User: The target is a ferritin-like domain-containing protein from Gemmatimonadota: MTEMKELLKHELGDLLYAERRFLTATRKMSREVEDEMVKDRLERHVKETEGQIERLERAFSAIGEKAKGEKCEAAIGLRDEHDSFKSEENPSKPILEAFDLGSGLRMEHYEIAGYRSAIAIAKVLGEEECVTILRESLAEEEDMANFLEKNAHKVLKRVMQKIEG

The starting binder is this nanobody: QVQLVESGGGLVQAGGSLRLSCAASGIDLIDTDMAWYRQDPGKQRALVARITLISKLDYDDSVKGRFTISRDNAKNTVHLQMNSLKPEDTAVYYCNAYDFWYDREYWGQGTQVTVSS

Predicted starting complex, target first:
């Protein structure tokens, strides 16, 4: 690979692959989390992620390419960490909830970095419509990450109370 | 274990209607692309209708306006409403799911649709 446009196409494909898996991950987390505020935000984020998948398809069209997922090993790794934790550690429901907060933060920051990288490449290429589309998704991911970080202490304290009685 | 089970096929007169159903177990269909394919005698399977992970609809041109794919998340089923049936709609219809979490494709066993003139 020797062309920057092919790199942009590859990065959009990685994001598309990841988003399709993270949509499922977010739904699973919303079912595993018991804190109602976090659950409600995760359910809203499911809708945001559906929109992000659609926006990625539009981003491909904006650069004159057919949408195609590129296998994302990071998304697979995050899936495998979640499944392995559940099967190997047999966590209680409160502990699984605490684990999911951390897993969710990792997923959001992976996507933030991915969107920022793709935007930077698209800017250099002069793909302004692609940049505009991706910025909308980046803002949603940044808001979700901020929500999780801002609320982590409060939720983890509730988890501790469930454990201690 | 994932299973897709089709029902609703059969014999119908031209101009009639059928409703195909596909019930899933072992997988949540909301997290998948769902599709109906058809197979004519001696031919390969062809896409009839798809409802994607983000609920986008895609239809083969020959069935647009006559067939409707829908998903019932509460019942974990996908349906194909087939109206204004023609003899050329005669085929075996297959339910198909693609699970993005495990990167796996699943097929039902198929249900025969026969449209008589």
């Amino acid at each position: 690979m020797t062309e920057m446009k092919e790199l942009l196409k590859h990065e959009l494909g990685d994001l598309l692959y990841a988003e399709r898996r993270f949509l499922t991950a977010t739904r699973k987390m919303s079912r595993e989390v018991e804190d109602e505020m976090v659950k409600d935000r995760l359910e809203r984020h499911v809708k945001e992620t559906e929109g992000q998948i659609e926006r990625l398809e539009r981003a491909f069209s904006a650069i004159g390419e057919k949408a195609k997922g590129e296998k994302c090993e990071a998304a697979i790794g995050l899936r495998d960490e979640h499944d392995s934790f559940k099967s190997e550690e047999n966590p209680s429901k409160p502990i699984l909830e605490a684990f999911d907060l951390g897993s969710g933060l990792r997923m959001e920051h992976y996507e933030i970095a991915g969107y920022r990288s793709a935007i930077a490449i698209a800017k250099v290429l002069g793909e302004e419509e692609c940049v505009t589309i991706l910025r909308e998704s980046l803002a949603e991911e940044e808001d979700m990450a901020n929500f999780l970080e801002k609320n982590a202490h409060k939720v983890l304290k509730r988890v501790m109370q469930k454990i201690e009685g | 274990q994932v299973q897709l089970v089709e029902s609703g096929g059969g014999l119908v007169q031209a101009g009639g209607s059928l409703r195909l159903s596909c019930a899933a177990s072992g997988i949540d269909l909301i997290d998948t692309d769902m599709a109906w394919y058809r197979q004519d005698p001696g031919k390969q399977r062809a896409l009839v209708a798809r409802i994607t992970l983000i609920s986008k609809l895609d239809y083969d041109d020959s069935v647009k306006g006559r067939f409707t794919i829908s998903r019932d998340n509460a019942k974990n089923t996908v349906h194909l409403q087939m109206n204004s049936l023609k003899p050329e709609d005669t085929a075996v219809y297959y339910c198909n799911a693609y699970d993005f979490w495990y990167d796996r494709e699943y097929w039902g066993q198929g249900t025969q649709v026969t449209v008589s003139s």

Where do they meet, numbering each chain sequentially?

Model: On a helical surface of the target, where the basic R20, R21, R27, R31 and R79 lie alongside L23, T24 and I53, and the acidic E50, E54, E57 and D83. All three CDR loops reach it. Every structure and outcome here is computed, and none rests on a binding measurement.

User: What happens if the binder takes D31E and L53F?

Model: Computed binding goes down sharply. In the start, D31 in CDR1 rests on the target's T24 and forms a salt bridge with R27, while L53 in CDR2 packs against target R20 and L23. Both replacements are larger and may crowd the site, but the candidate has no reliable pose to check.

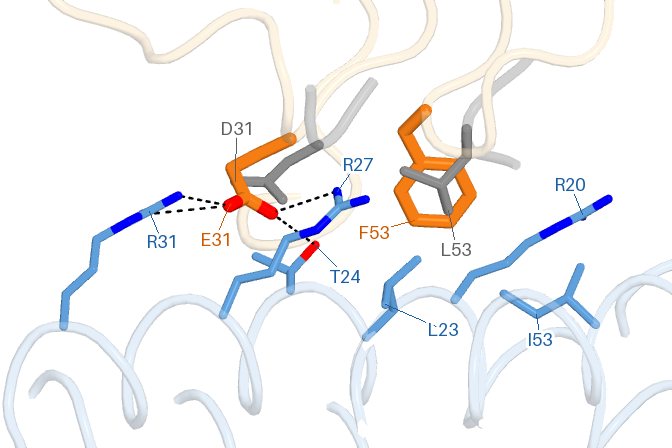
Binder L53F and D31E near target R20, L23, T24 and R27, with old side chains gray, new ones orange and target residues blue. In every panel, a dashed line is a polar contact in that particular model; the text counts only contacts that most of the models share.

User: And I54F with F100W?

Model: A large predicted loss. Binder I54, in CDR2, lies against target E50, I53 and E54. F100, in CDR3, packs on target R20 and R21 and makes a backbone hydrogen bond to R21. The bulkier rings might fit poorly, though the model cannot place this candidate with confidence.

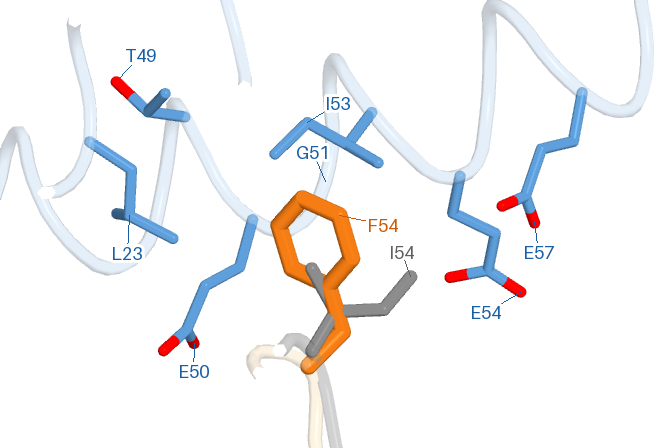
Binder I54F, laid onto the earlier design's pose, with target E50, I53 and E54.

User: What about Y102F and D103K in CDR3?

Model: That candidate is far inferior by the score. Binder Y102 only grazes target R79 and D83, but D103 hydrogen-bonds to target Y17 and pairs with R21. Lysine would put a positive charge beside that arginine, a plausible cause, although there is no dependable pose and the mutations come together.

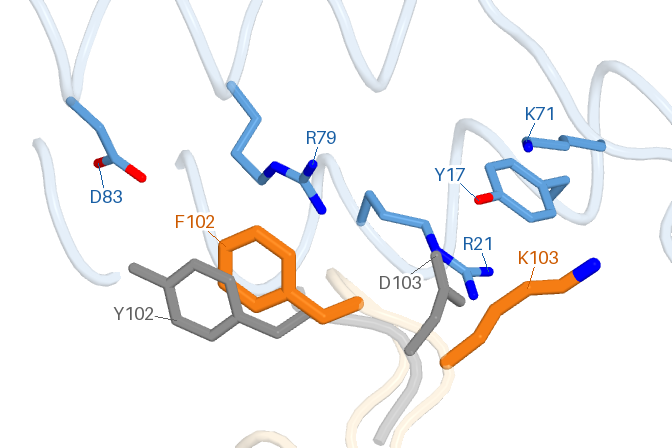
Binder D103K and Y102F, laid onto the earlier design's pose, with target Y17, R21, R79 and D83.

User: Suppose the loop gets F100Q and Y102D.

Model: Computed binding goes down a long way, and the placement becomes uncertain. Glutamine replaces the binder ring that covers target R20 and R21 with a polar group, and aspartate brings an acid near target D83 as well as R79. Either could hurt, so the start remains the working design.

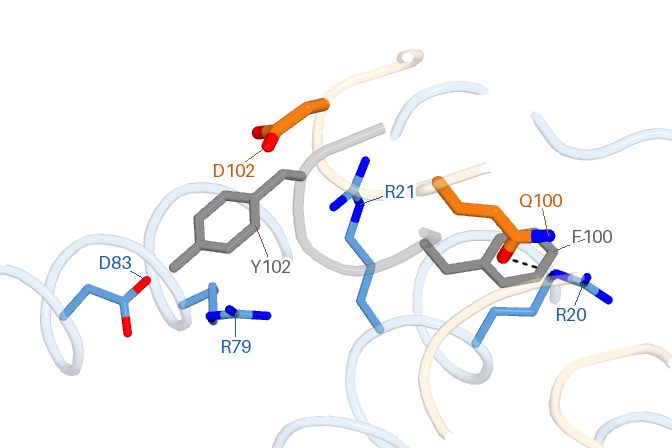
Binder F100Q and Y102D with target R20, R21, R79 and D83.

User: What does W101G do alone?

Model: It gives a predicted gain and enters the working design. The CDR3 tryptophan packs on target T24, A25, K28 and R79, and glycine keeps only the backbone hydrogen bond to R79. Nearby, binder F100 switches its backbone bond from target R21 to R79, and D103 lets go of target Y17. Perhaps glycine lets the loop settle against R79 in a way that outweighs the lost packing.

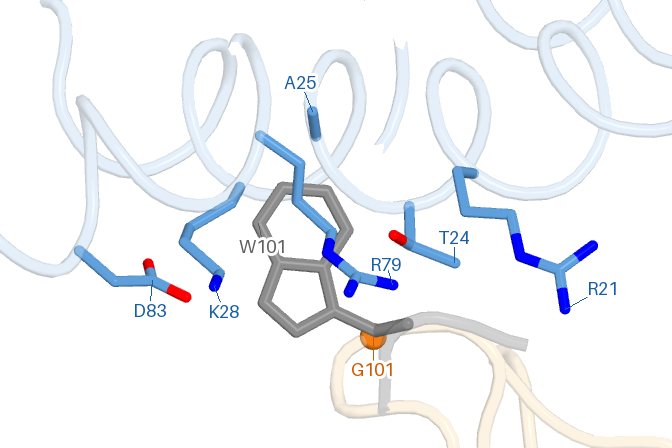
Binder W101G with target T24, A25, K28 and R79.

User: How do D28E and D31E fare in CDR1?

Model: They bring a large predicted loss, with no trustworthy pose. Binder D28 now just brushes target R31, while D31 still pairs with target R27 and rests on T24. Both charges are preserved, so the extra length may be the trouble. D31E is shared with an earlier loss, but is never tested alone.

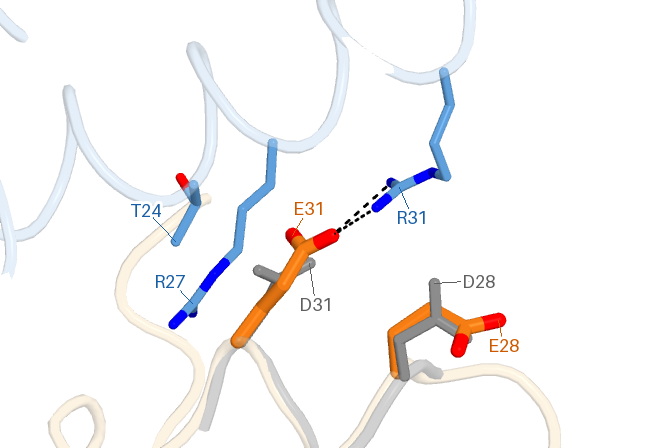
Binder D28E and D31E with target T24, R27 and R31.

User: And G101R?

Model: Computed binding is essentially unchanged, so glycine stays. The arginine keeps the backbone bond to target R79, packs on T24 and R79, and adds a salt bridge to D83. However, binder F100 loses its own bond to R79, which may cancel the benefit. The position can evidently hold a long side chain.

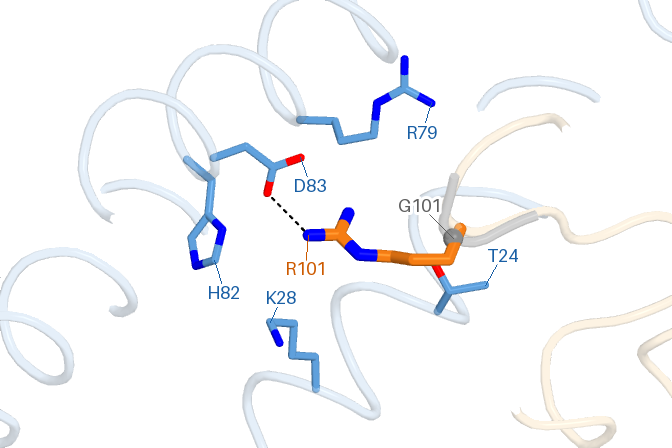
Binder G101R with target T24, R79 and D83.

User: What comes of D31T with D103R?

Model: It is much inferior by the score. In the working design, binder D103 forms salt bridges with target R21 and R79, and D31 with target R27. Neutralizing one acid and reversing the other probably suits this basic surface badly, but no convincing pose emerges to confirm it.

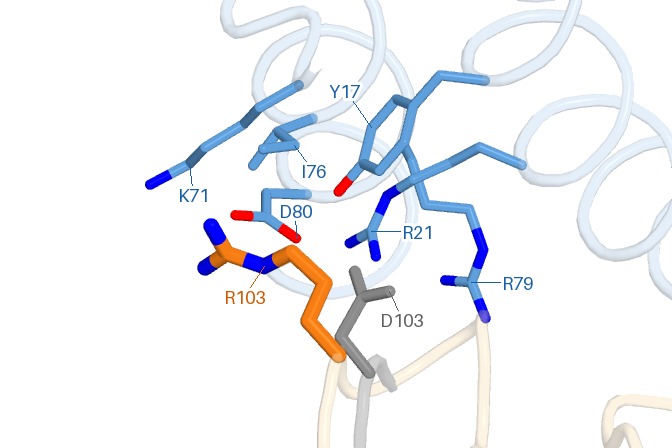
Binder D103R with target Y17, R21, K71 and R79.

User: And D103R by itself?

Model: Computed binding goes down, though less steeply. The new arginine packs on target R21 and I76, but the salt bridges are gone and its charge lies close to target K71. Binder F100 also loses its backbone bond to R79. This isolates position 103, and suggests that its negative charge matters among so many basic neighbours.

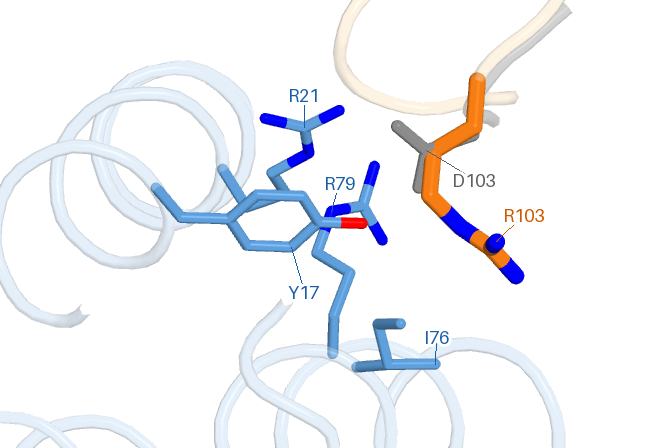
Binder D103R with target Y17, R21, I76 and R79.

User: How about I30E together with I54N?

Model: The result is a predicted loss. In CDR1, binder E30 keeps the isoleucine's packing and backbone bond with target R27, and adds a salt bridge to R31. In CDR2, N54 still touches target E50 and I53 but no longer E54. An exposed salt bridge may be poor compensation for giving up hydrophobic side chains, though the two effects cannot be separated.

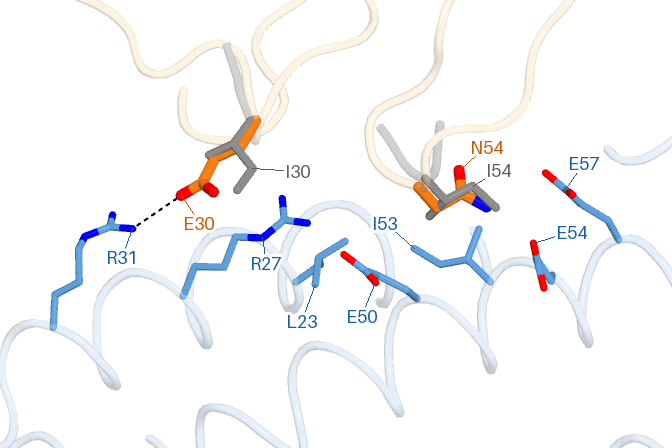
Binder I30E and I54N with target R27, R31, E50, I53 and E54.

User: What if K56A is combined with D103L?

Model: Computed binding goes down heavily, and the model finds no firm placement. Binder K56, in CDR2, pairs with target E57, and D103 with target R21 and R79. Alanine and leucine can form none of these salt bridges, so the candidate likely loses charge matching at both ends of the site.

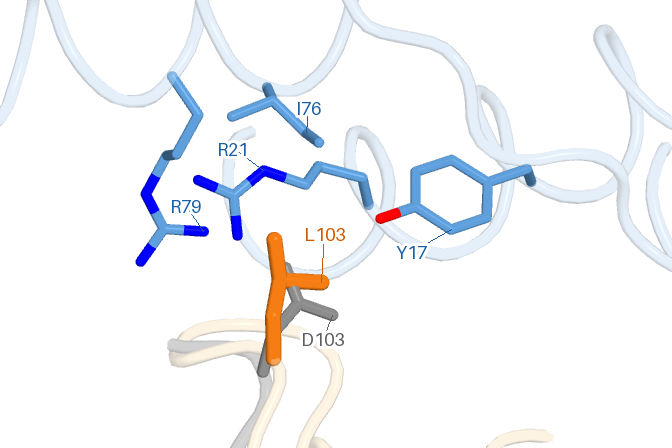
Binder D103L with target Y17, R21, I76 and R79.

User: And I30T with Y98M?

Model: This one is inferior by the score. Binder T30 retains the backbone bond to target R27 but loses the packing, and M98, in CDR3, gives up the tyrosine's faint contact with target R21. Binder L53 gains a backbone bond to R27. Meanwhile binder F100 and D103 lose their bonds to target R79, bonding again to R21 and Y17 respectively. Reduced packing or the weaker hold on R79 could be responsible.

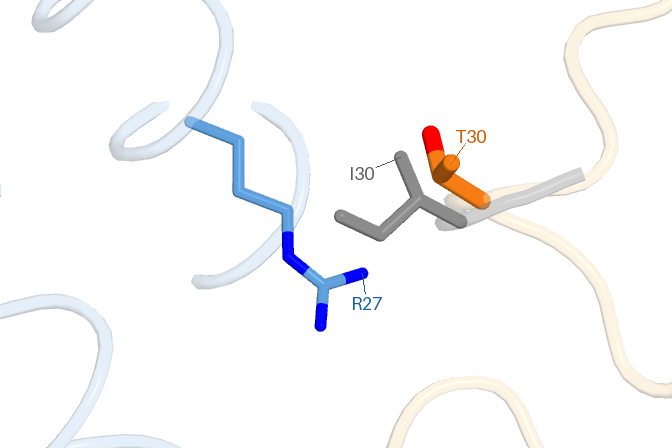
Binder I30T with target R27.

User: What do D31L and F100G do?

Model: They produce a large predicted loss and leave the pose in doubt. Leucine cannot make binder D31's polar contact with target R27, and glycine strips away the side chain lying on target R20 and R21. Either is a reasonable suspect.

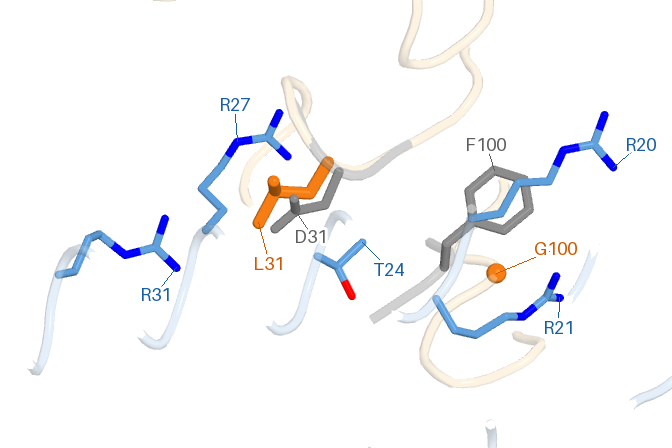
Binder F100G and D31L, laid onto the earlier design's pose, with target R20, R21, T24 and R27.

User: How does Y98W with G101L compare?

Model: It is far inferior by the score. Binder W98 skims target R21 as the tyrosine does, and L101 keeps its backbone bond to target R79 and adds packing there. As with I30T and Y98M, binder F100 and D103 give up their bonds to R79 for ones to R21 and Y17, and L53 bonds to R27. Both candidates alter position 98, so Y98 may help shape the loop, but the contacts do not explain the size of this drop.

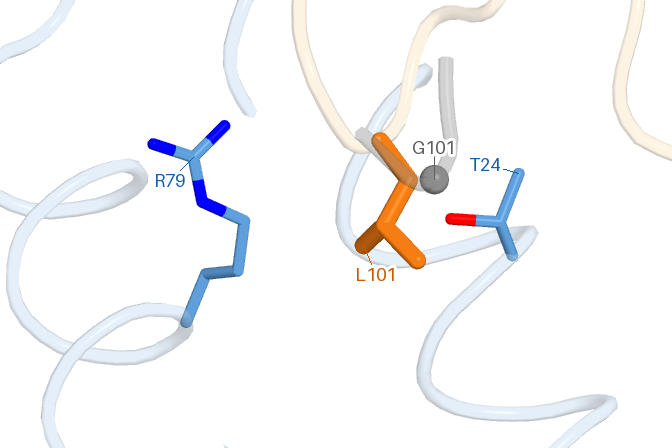
Binder G101L with target T24 and R79.

User: What about D31N and F100L?

Model: Computed binding goes up, and both join the working design. Binder N31 stays on target T24 without the salt bridge to R27. L100 preserves the packing on target R20 and R21 and the backbone bond to R79. Elsewhere, binder D33 gains a salt bridge with target R20, while I54 slips off target E54. Asparagine keeps aspartate's size and polarity, and leucine stays hydrophobic with less bulk, possibly letting R20 reach D33. Neither mutation can take the credit alone.

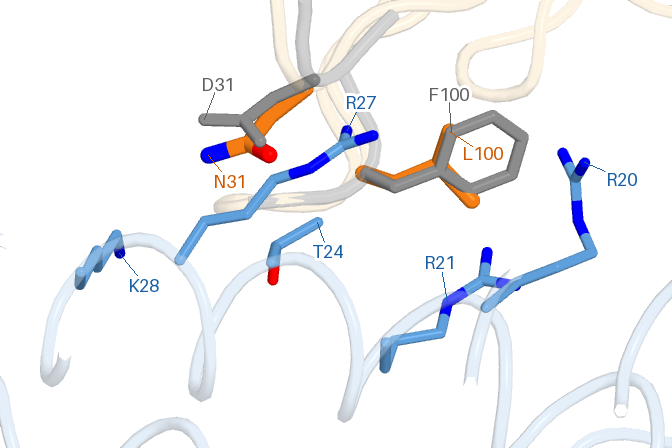
Binder F100L and D31N with target R20, R21, T24 and R27.

User: And M34S with D58E?

Model: That is a predicted gain, and the working design takes both. Neither binder position, 34 in CDR1 or 58 in CDR2, has a lasting contact with the target before or after, and binder L100 loses its packing on target R21. An indirect effect on loop shape is possible, but the contacts do not account for the gain.

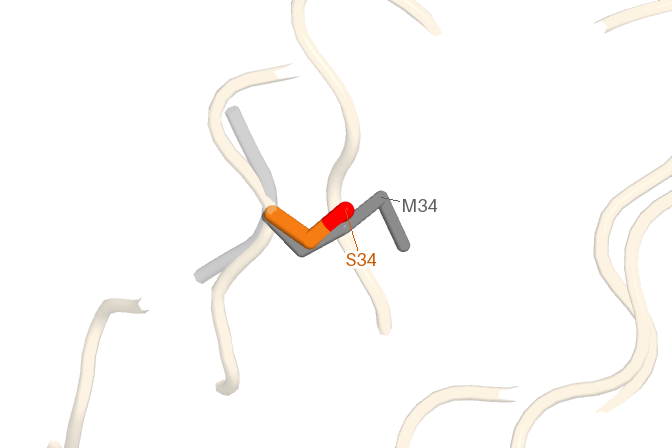
Binder M34S, with no target residue close enough to be drawn.

User: Which design is best overall, and what does this target want?

Model: The best carries D31N, M34S, D58E, F100L and W101G. It is far superior to the start by the score, with a confidently modelled interface, and reads: QVQLVESGGGLVQAGGSLRLSCAASGIDLINTDSAWYRQDPGKQRALVARITLISKLEYDDSVKGRFTISRDNAKNTVHLQMNSLKPEDTAVYYCNAYDLGYDREYWGQGTQVTVSS

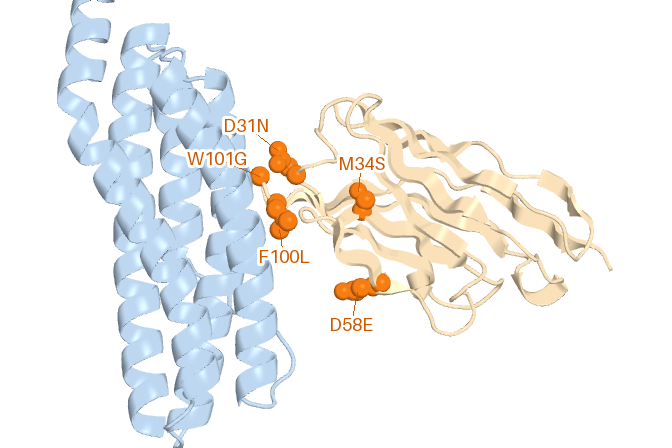
The whole final complex, with the target pale blue, the binder pale orange and side chains that differ from the start as orange spheres.

The predictions favor a binder that engages the target's arginines through charge, packing and backbone bonds. In CDR3, that means an acid at 103 facing target R21 and R79, a moderately sized hydrophobic residue at 100 on target R20, and backbone bonds from 100 and 101 to R79. Glycine suffices at 101, and arginine does about as well. Binder Y102 rests on target D83.

In CDR1, they favor a compact polar residue at 31, where asparagine hydrogen-bonds to target R27 in the final model, with I30 packed on R27 and D33 paired with target R20. In CDR2, they favor aliphatic L53 and I54 against target L23 and I53 respectively, and K56 opposite target E57.

The clearest thing to avoid is a positive charge at binder position 103. More tentatively, since the evidence comes from paired mutations, the predictions disfavor aromatic rings at 53 and 54, longer side chains at 31, a polar or absent side chain at 100, and replacing Y98.